How does a binder grip a surface where acidic side chains sit beside greasy ones, and a helix runs next to a strand? Charged groups need partners when they leave water, as do backbone hydrogen-bonding groups, while hydrocarbon needs a close fit. This is the problem posed by the Halobacterial output domain-containing protein from Natronorubrum, here faced by a nanobody. Every structure and binding outcome below is predicted by computation rather than measured.

Target sequence, possibly one domain of the protein: MNEWIDPPDDDVVARLDLDTTQEAPEIRLVEIVADLESVPETELDPIYNCIDEVVDSLLSSPPSPTANAELEFTYEGYRIHVQQGGAAVFRDATA

Starting nanobody: QVQLQESGGGLVQPGGSLRLSCAASGTSVSLNAMGWYRQAPGKERELVASIRSNRPPKYAESVEGRFTISRDNVKNTLYLQMNSLKPEDTAMYYCRDLLYNSWGQGTQVTVSS

In silico complex, binder last:
């Protein structure tokens, strides 16, 4: 049976839409990484140690909509890309 | 387009069992990280179980030992076997594909005497 499924884009392993009105939205990133790693969140390094409050700042106090600001960083072996509108993409960062 | 359709919910007595199914098209349950989530009335949606290739399944503490996530690569279907059901398991259960951030419409599980 040949059923064609669109291939994943560039080692993408997960996507998430962050709620820009929610406090500490970076916690949702930790939840995804814990799910991808099949471990409790308590076994991951606190994301604050990786990126401080930058995700929360980007979403709660965004620059002009036309700036289209983006944040990209590595956390627990995943390359995470967050847009100011809340879209997040997770890529496998192992090389 | 990704489509996820849950089935298998229903009304069951405490201590009973149900098996939920999530039939998928436009995505691969064997290649992608997949999960079951649930939402009880007035509560936030929470992870129940997730599965990813080459990793052991993950379970919420409240269901560990009672629920088993699995998949059938031929049928492209994700399953949740729920045993020893309790009233606190009452919720709408959703299937999710993490790669595409796609959700099904949900299937209701109600556990009451």
């Amino acid at each position: 049976m040949n059923e064609w499924i669109d291939p994943p884009d560039d080692d993408v392993v997960a996507r998430l839409d962050l709620d820009t009105t929610q406090e500490a939205p970076e916690i949702r990133l930790v939840e995804i990484v814990a799910d991808l790693e099949s471990v409790p969140e308590t076994e991951l390094d606190p994301i604050y140690n990786c990126i401080d409050e930058v995700v929360d700042s980007l979403l709660s106090s965004p620059p002009s909509p036309t700036a289209n600001a983006e944040l990209e960083f590595t956390y627990e072996g995943y390359r995470i890309h967050v847009q100011q509108g809340g879209a997040a993409v997770f890529r496998d960062a192992t090389a | 387009q990704v489509q996820l359709q849950e089935s298998g919910g229903g009304l069951v007595q405490p201590g009973g069992s149900l098996r939920l199914s999530c039939a998928a098209s436009g995505t691969s349950v064997s290649l992608n990280a997949m999960g079951w989530y649930r939402q009880a009335p007035g509560k936030e949606r929470e992870l129940v179980a997730s599965i990813r290739s080459n990793r052991p399944p993950k379970y919420a503490e409240s269901v560990e030992g009672r629920f088993t996530i699995s998949r059938d690569n031929v049928k492209n279907t994700l399953y949740l076997q729920m045993n020893s059901l309790k009233p606190e398991d009452t919720a709408m259960y959703y299937c999710r594909d993490l790669l595409y951030n796609s959700w099904g419409q949900g299937t209701q599980v109600t556990v009451s005497s």

Numbering runs sequentially along each chain, not by an antibody scheme. Changes are always in the binder, whose variable loops are called CDRs, and target residues are marked as such. Each mutant is built on and compared with the best design so far.

## Mutant 1

In CDR2, Arg52 rests on target Leu36 and hydrogen-bonds to its backbone and to target Tyr78. Arg55 lies against target Glu37 and Ser38, forming a salt bridge with the glutamate. What follows from p.Arg52Leu and p.Arg55His?

Result: The mutant ranks far worse and has no reliable binding pose. Leucine's side chain cannot hydrogen-bond and histidine is mostly neutral, so lost polar contacts are a plausible cause.

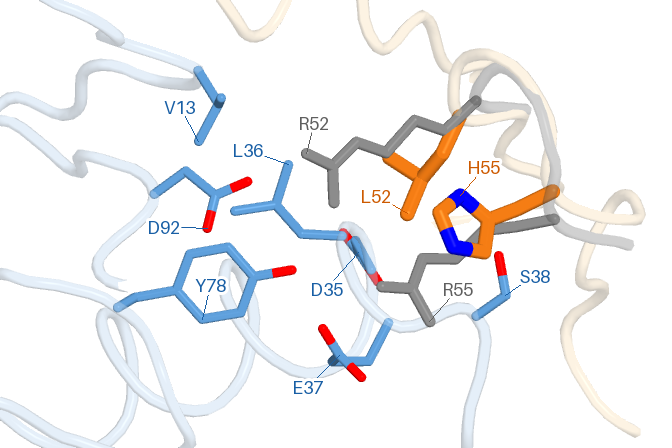
Changes p.Arg52Leu and p.Arg55His are overlaid on the earlier pose near target Leu36, Glu37 and Tyr78, with old side chains gray, new ones orange and target residues blue. Only one of the repeated predictions is pictured each time, with dashes for its possible hydrogen bonds; a bond that most other predictions lack is treated as absent in the text.

## Mutant 2

Arg55 pairs with target Glu37, while Leu99 in CDR3 covers target Val12 and Val13 and makes a backbone hydrogen bond to target Arg15. How do p.Arg55Lys and p.Leu99Asn fare?

Result: They are predicted to destabilize the complex greatly, leaving its geometry uncertain. Lysine keeps the charge, whereas asparagine may be a poor cover for two valines, though the effects are not separated.

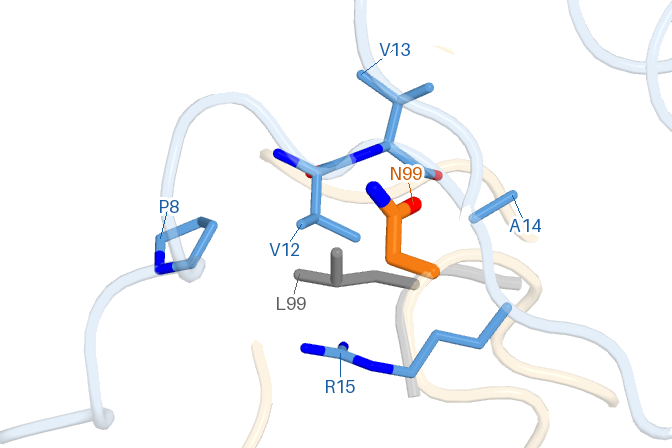
Change p.Leu99Asn is overlaid on the earlier pose beside target Val12, Val13 and Arg15.

## Mutant 3

Ser28 in CDR1 has no lasting contact with the target, and Leu99 sits on the target's valines. What happens with p.Ser28Asp and p.Leu99Thr?

Result: The ranking is about level, and the starting design stays. Asp28 also makes no consistent contact. Thr99 keeps the backbone bond to target Arg15, drops target Val12, and both touches target Val13 and hydrogen-bonds to its backbone. Elsewhere, binder Ser50 gains a bond to the backbone of target Asp35, and binder Arg55 loses its packing against target Glu37. Gains and losses may cancel.

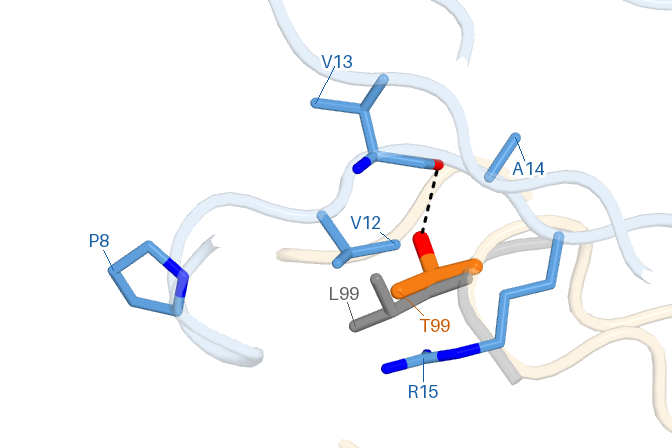
Change p.Leu99Thr is shown with target Val12, Val13 and Arg15.

## Mutant 4

Arg52 bonds to target Tyr78 and the backbone of target Leu36, and Arg55 pairs with target Glu37. Where do p.Arg52Tyr and p.Arg55Lys lead?

Result: This mutant is expected to be a stronger binder, and both changes are carried forward. Tyr52 gives up the arginine's hydrogen bonds and nestles against target Val13 and Leu36. Lys55 retains the salt bridge and bonds to the backbone of target Leu36. The ring probably suits the hydrophobic patch while lysine takes over a polar duty, so the two may work as a pair.

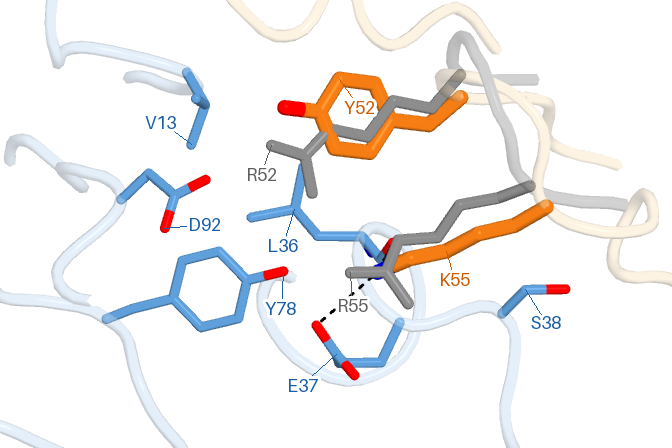
Changes p.Arg52Tyr and p.Arg55Lys are shown with target Val13, Leu36 and Glu37.

## Mutant 5

Pro57 in CDR2 only grazes target Ser38, and Leu99 lies over target Val12 and Val13. What is the effect of p.Pro57Asp with p.Leu99Ile?

Result: The pair is far inferior by the score, with no dependable pose. Aspartate brings negative charge toward an acidic helix, and isoleucine may fit the valines differently from leucine. Either could be responsible.

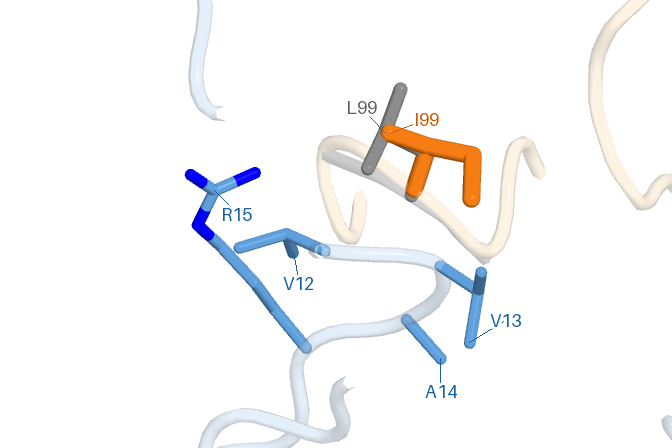
Change p.Leu99Ile is overlaid on the earlier pose near target Val12 and Val13.

## Mutant 6

Ala33 in CDR1 lightly brushes target Val13 and Leu36, as Ser50 in CDR2 does target Asp35. How does the complex respond to p.Ala33Arg and p.Ser50Lys?

Result: A much weaker binder is expected, and its placement is unresolved. Positive charge seems apt near acids, but these small residues already reach the target, so long replacements may lack room.

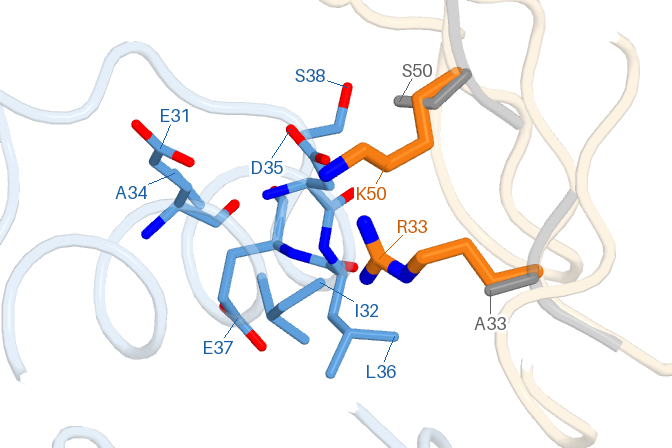
Changes p.Ala33Arg and p.Ser50Lys are overlaid on the earlier pose near target Ile32, Asp35 and Leu36.

## Mutant 7

Lys58 in CDR2 forms a salt bridge with target Asp35, lies along target Ser38 and Val39, and bonds to the Val39 backbone. Leu98 in CDR3 pairs backbone to backbone with target Arg15. What comes of p.Lys58Leu and p.Leu98Arg?

Result: The design ranks far worse and cannot be docked with confidence. Leucine can make neither of lysine's polar contacts, a likely cost, although Arg98 may contribute too.

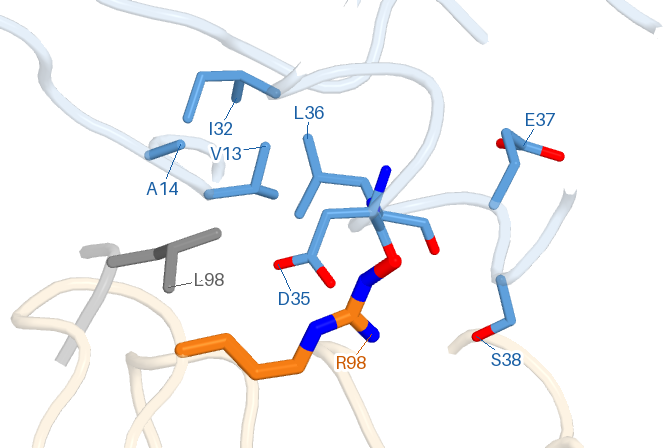
Change p.Leu98Arg is shown with target Val13, Ile32 and Asp35.

## Mutant 8

In CDR3, Arg96 has marginal contact with target Arg15, Leu16 and Ile32, and Tyr100 with target Arg15. What do p.Arg96Tyr and p.Tyr100Asp do?

Result: The prediction is a heavily destabilized complex with no settled arrangement. Such faint contacts do not explain the loss; perhaps these residues shape the loop.

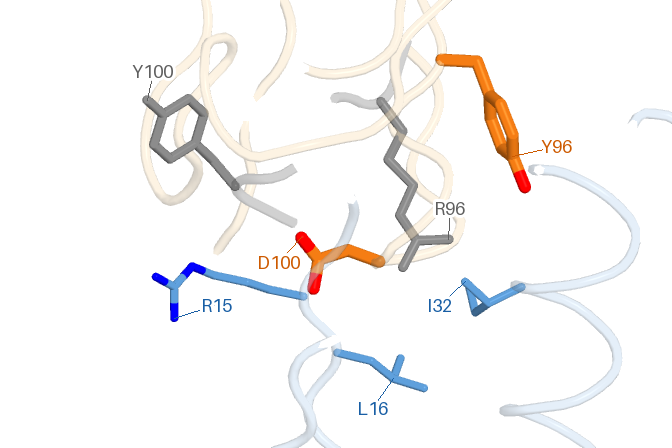
Changes p.Arg96Tyr and p.Tyr100Asp are shown with target Arg15, Leu16 and Ile32.

## Mutant 9

Ala33 just reaches target Val13 and Leu36, and Leu99 covers target Val12 and Val13. How do p.Ala33Trp and p.Leu99Gln compare?

Result: By the score they are much inferior, and no trustworthy pose emerges. Tryptophan, like arginine before it, may overfill position 33. Glutamine also puts a polar amide beside the valines.

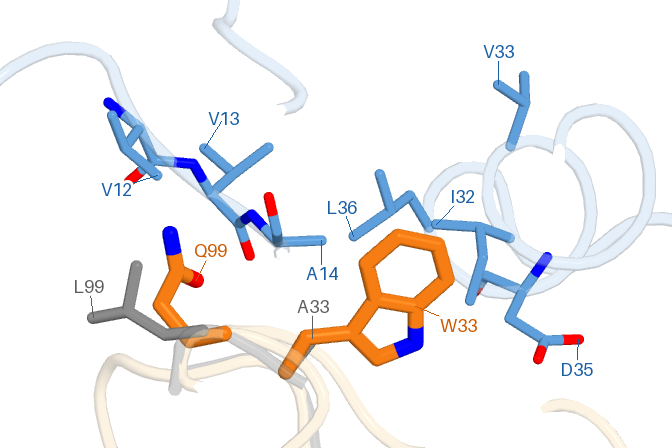
Changes p.Ala33Trp and p.Leu99Gln are overlaid on the earlier pose near target Val12, Val13 and Leu36.

## Mutant 10

Leu99 contacts the target's valines, and Asn101, also in CDR3, leans against target Arg15. What is the outcome of p.Leu99Tyr and p.Asn101Gln?

Result: Predicted binding is far weaker, and the orientation is in doubt. Both side chains grow, which might disturb the backbone bonds between CDR3 and the target strand.

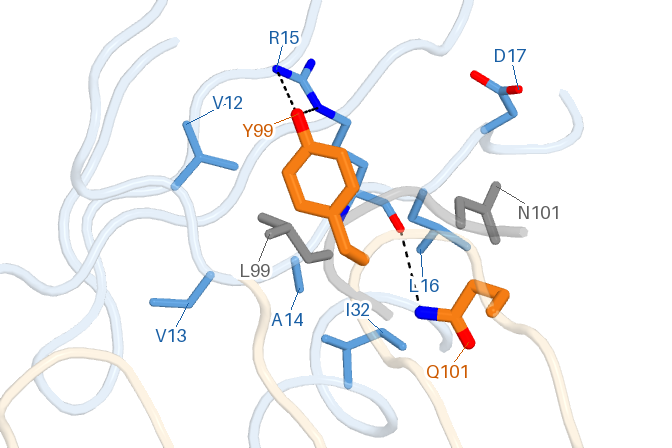
Changes p.Leu99Tyr and p.Asn101Gln are shown with target Val12, Val13 and Arg15.

## Mutant 11

Ser50 skims target Asp35, and Leu98 holds target Arg15 through its backbone. How does a design with p.Ser50Asn and p.Leu98Trp rank?

Result: It ranks worse, though the drop is smaller than for the earlier losses, and its pose is uncertain. Asparagine may crowd position 50, or tryptophan's double ring may fit awkwardly at 98.

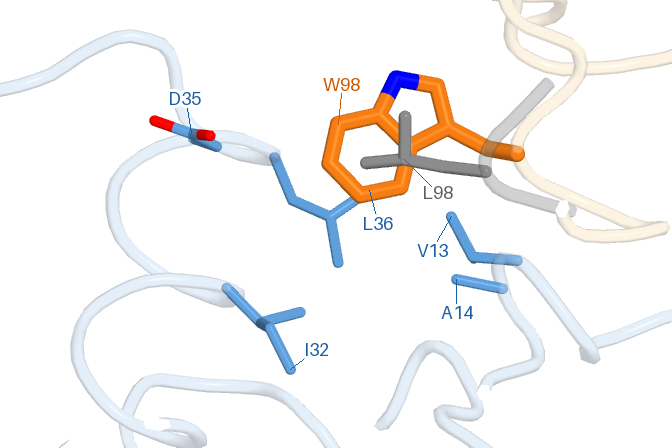
Change p.Leu98Trp is shown with target Ile32, Asp35 and Leu36.

## Mutant 12

Ser50 sits at the edge of target Asp35, while Lys55 bonds to the backbone of target Leu36 and pairs with target Glu37. What follows from p.Ser50Thr and p.Lys55Arg?

Result: A large destabilization is predicted, without a credible pose. The contacts offer no clear explanation for such conservative changes. Position 50 may lack space for an extra methyl group, or arginine may suit a design carrying Tyr52 less well.

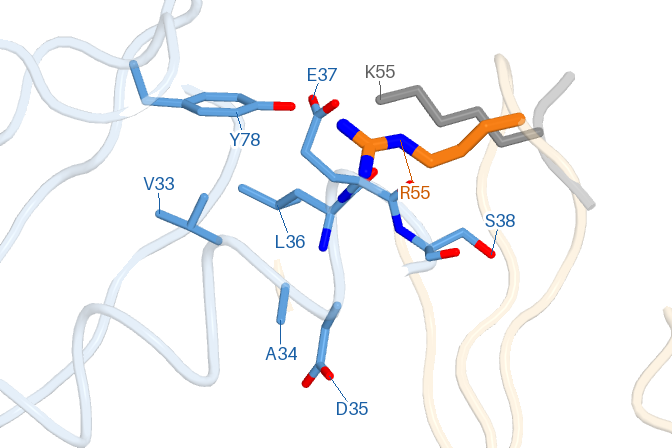
Change p.Lys55Arg is overlaid on the earlier pose near target Leu36, Glu37 and Ser38.

## Mutant 13

Tyr52 rests on target Val13 and Leu36, and Lys58 engages target Asp35, Ser38 and Val39. What happens with p.Tyr52Arg and p.Lys58Pro?

Result: The mutant is far inferior by the score and finds no convincing position on the target. It loses both the ring and the charge facing target Asp35, and proline may also distort the binder's backbone.

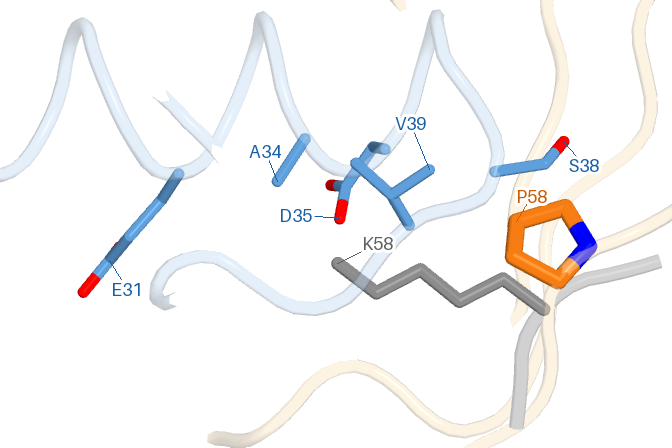
Change p.Lys58Pro is shown with target Asp35, Ser38 and Val39.

## Mutant 14

Tyr52 covers target Val13 and Leu36, whereas Pro57 hardly meets target Ser38. How do p.Tyr52Arg and p.Pro57Tyr fare together?

Result: Much weaker binding is expected, with the pose undetermined. Arg52 alongside Lys55 also appears in mutants 2 and 13, so that combination may be unfavorable, though each case includes another change. Here the bulk of Tyr57 could matter as well.

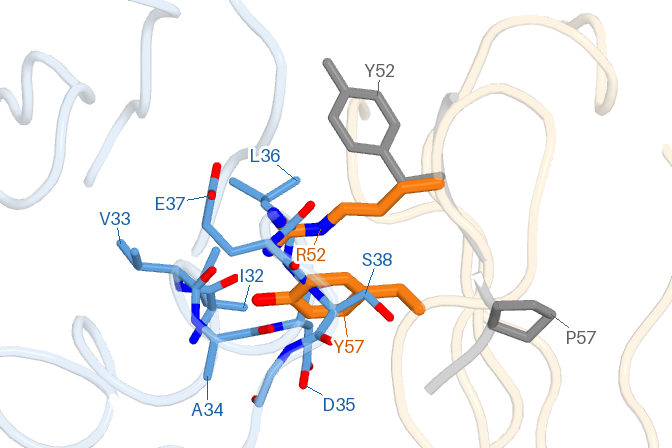
Changes p.Tyr52Arg and p.Pro57Tyr are overlaid on the earlier pose near target Leu36, Ser38 and Val39.

## Mutant 15

Pro56 in CDR2 makes a backbone hydrogen bond to target Ser38, and Leu99 lies on the target's valines. Where do p.Pro56Gly and p.Leu99Ile lead?

Result: The design ranks far lower and lacks a well-defined docking. Glycine may loosen a turn that proline holds in place. Ile99 is also present in mutant 5, which makes it a suspect, but it is never tested alone.

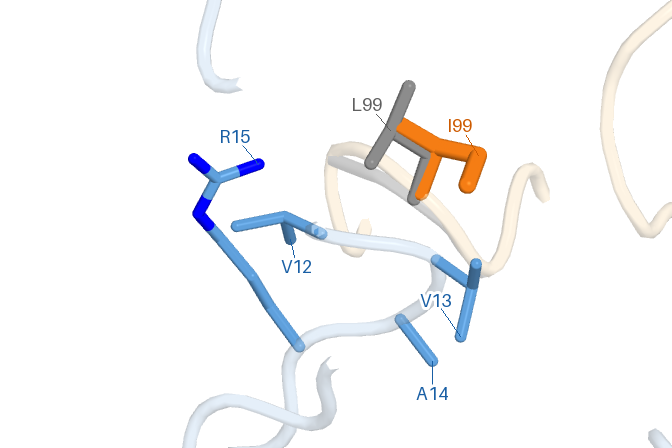
Change p.Leu99Ile is overlaid on the earlier pose beside target Val12, Val13 and Arg15.

## Mutant 16

Lys55 contacts target Leu36 and Glu37, and Tyr100 makes glancing contact with target Arg15. What is the effect of p.Lys55Arg and p.Tyr100Val?

Result: They are predicted to destabilize the complex severely, and no firm pose is found. This echoes mutant 12 in placing Arg55 alongside Tyr52, and mutant 8 in removing Tyr100, so the cause stays ambiguous.

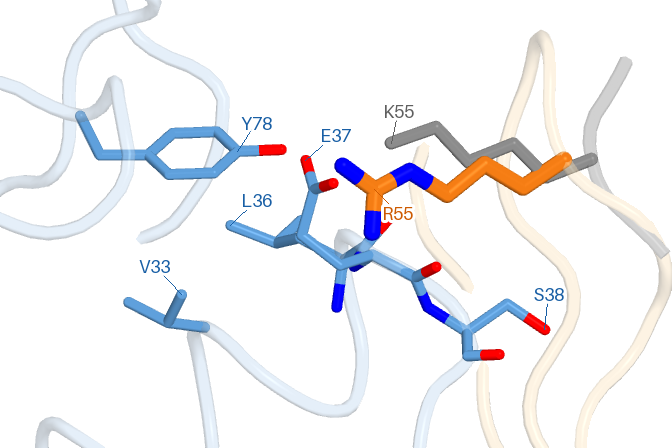
Change p.Lys55Arg is overlaid on the earlier pose with target Leu36, Glu37 and Tyr78.

## Mutant 17

Tyr52 sits against target Val13 and Leu36, and the backbone of Pro56 bonds to target Ser38. What do p.Tyr52Trp and p.Pro56Leu bring?

Result: The score marks this mutant as greatly inferior, and its binding mode is unclear. Tryptophan may be too large for the patch, or losing proline may again relax the turn.

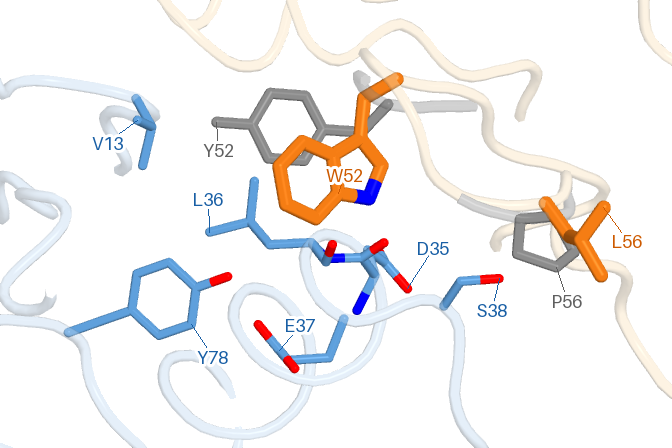
Changes p.Tyr52Trp and p.Pro56Leu are overlaid on the earlier pose near target Val13, Leu36 and Ser38.

## Mutant 18

Pro57 only brushes target Ser38, and Leu98 meets target Arg15 backbone to backbone. What comes of p.Pro57Ala and p.Leu98Tyr?

Result: This mutant ranks far better, and both changes are kept. Ala57 still only grazes target Ser38. Tyr98 preserves the backbone bond, presses against target Ile32 and Asp35, and hydrogen-bonds to Asp35. Binder Lys55 meanwhile loses its salt bridge and its bond to target Leu36. Tyrosine's ring and hydroxyl plausibly suit this mixed greasy and acidic spot in a way that leucine, arginine and tryptophan do not, although Ala57 may share the credit.

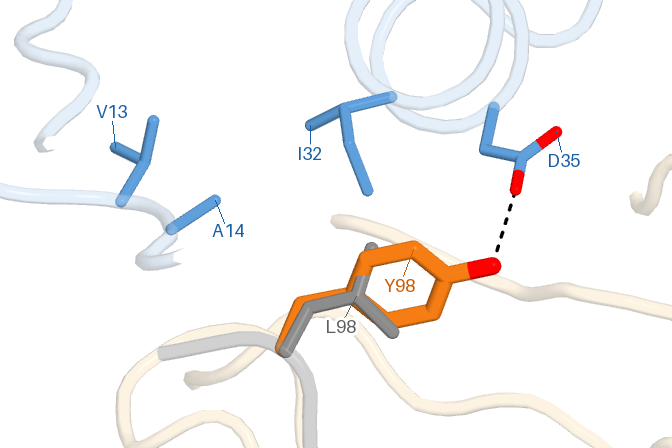
Change p.Leu98Tyr is shown with target Ile32 and Asp35.

## What this target wants

The best design overall is mutant 18, carrying p.Arg52Tyr, p.Arg55Lys, p.Pro57Ala and p.Leu98Tyr. It ranks far better than the start, and its interface is predicted with confidence.

Final nanobody: QVQLQESGGGLVQPGGSLRLSCAASGTSVSLNAMGWYRQAPGKERELVASIYSNKPAKYAESVEGRFTISRDNVKNTLYLQMNSLKPEDTAMYYCRDYLYNSWGQGTQVTVSS

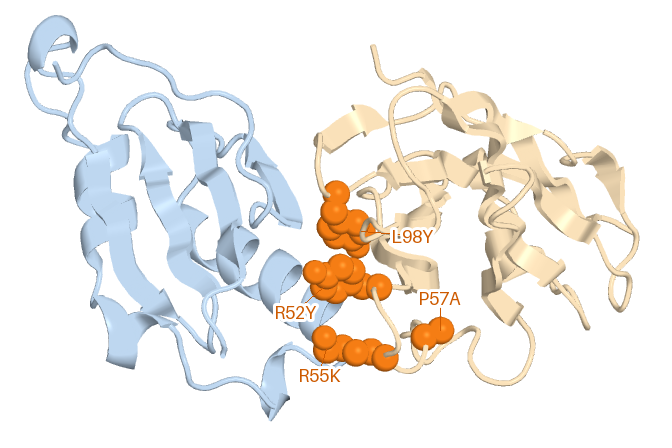
The whole final complex is shown with the target pale blue, the binder pale orange and side chains that differ from the start as orange spheres.

The predictions favor tyrosine at binder position 52, over target Val13 and Leu36, and at 98, against target Ile32 and Asp35. That aspartate draws several polar partners from the binder: Tyr98, framework Tyr37 and the positive charge of Lys58. Along the target strand, the backbones of binder residues 98 and 99 bond to Arg15, with binder Asn101 resting against it. Leucine at 99 covers the target's valines, and threonine appears tolerable there. In CDR2, the favored arrangement has Pro56 bonding to target Ser38, a small residue at 57, and Lys55 lying along target Glu37 and Ser38, where a salt bridge seems dispensable.

The predictions disfavor designs that enlarge binder positions 33 or 50, remove the charge at 58, replace Pro56, Arg96 or Tyr100, or put asparagine, glutamine, isoleucine or tyrosine at 99. Because every change is tested in a pair, these preferences remain inferences about individual positions.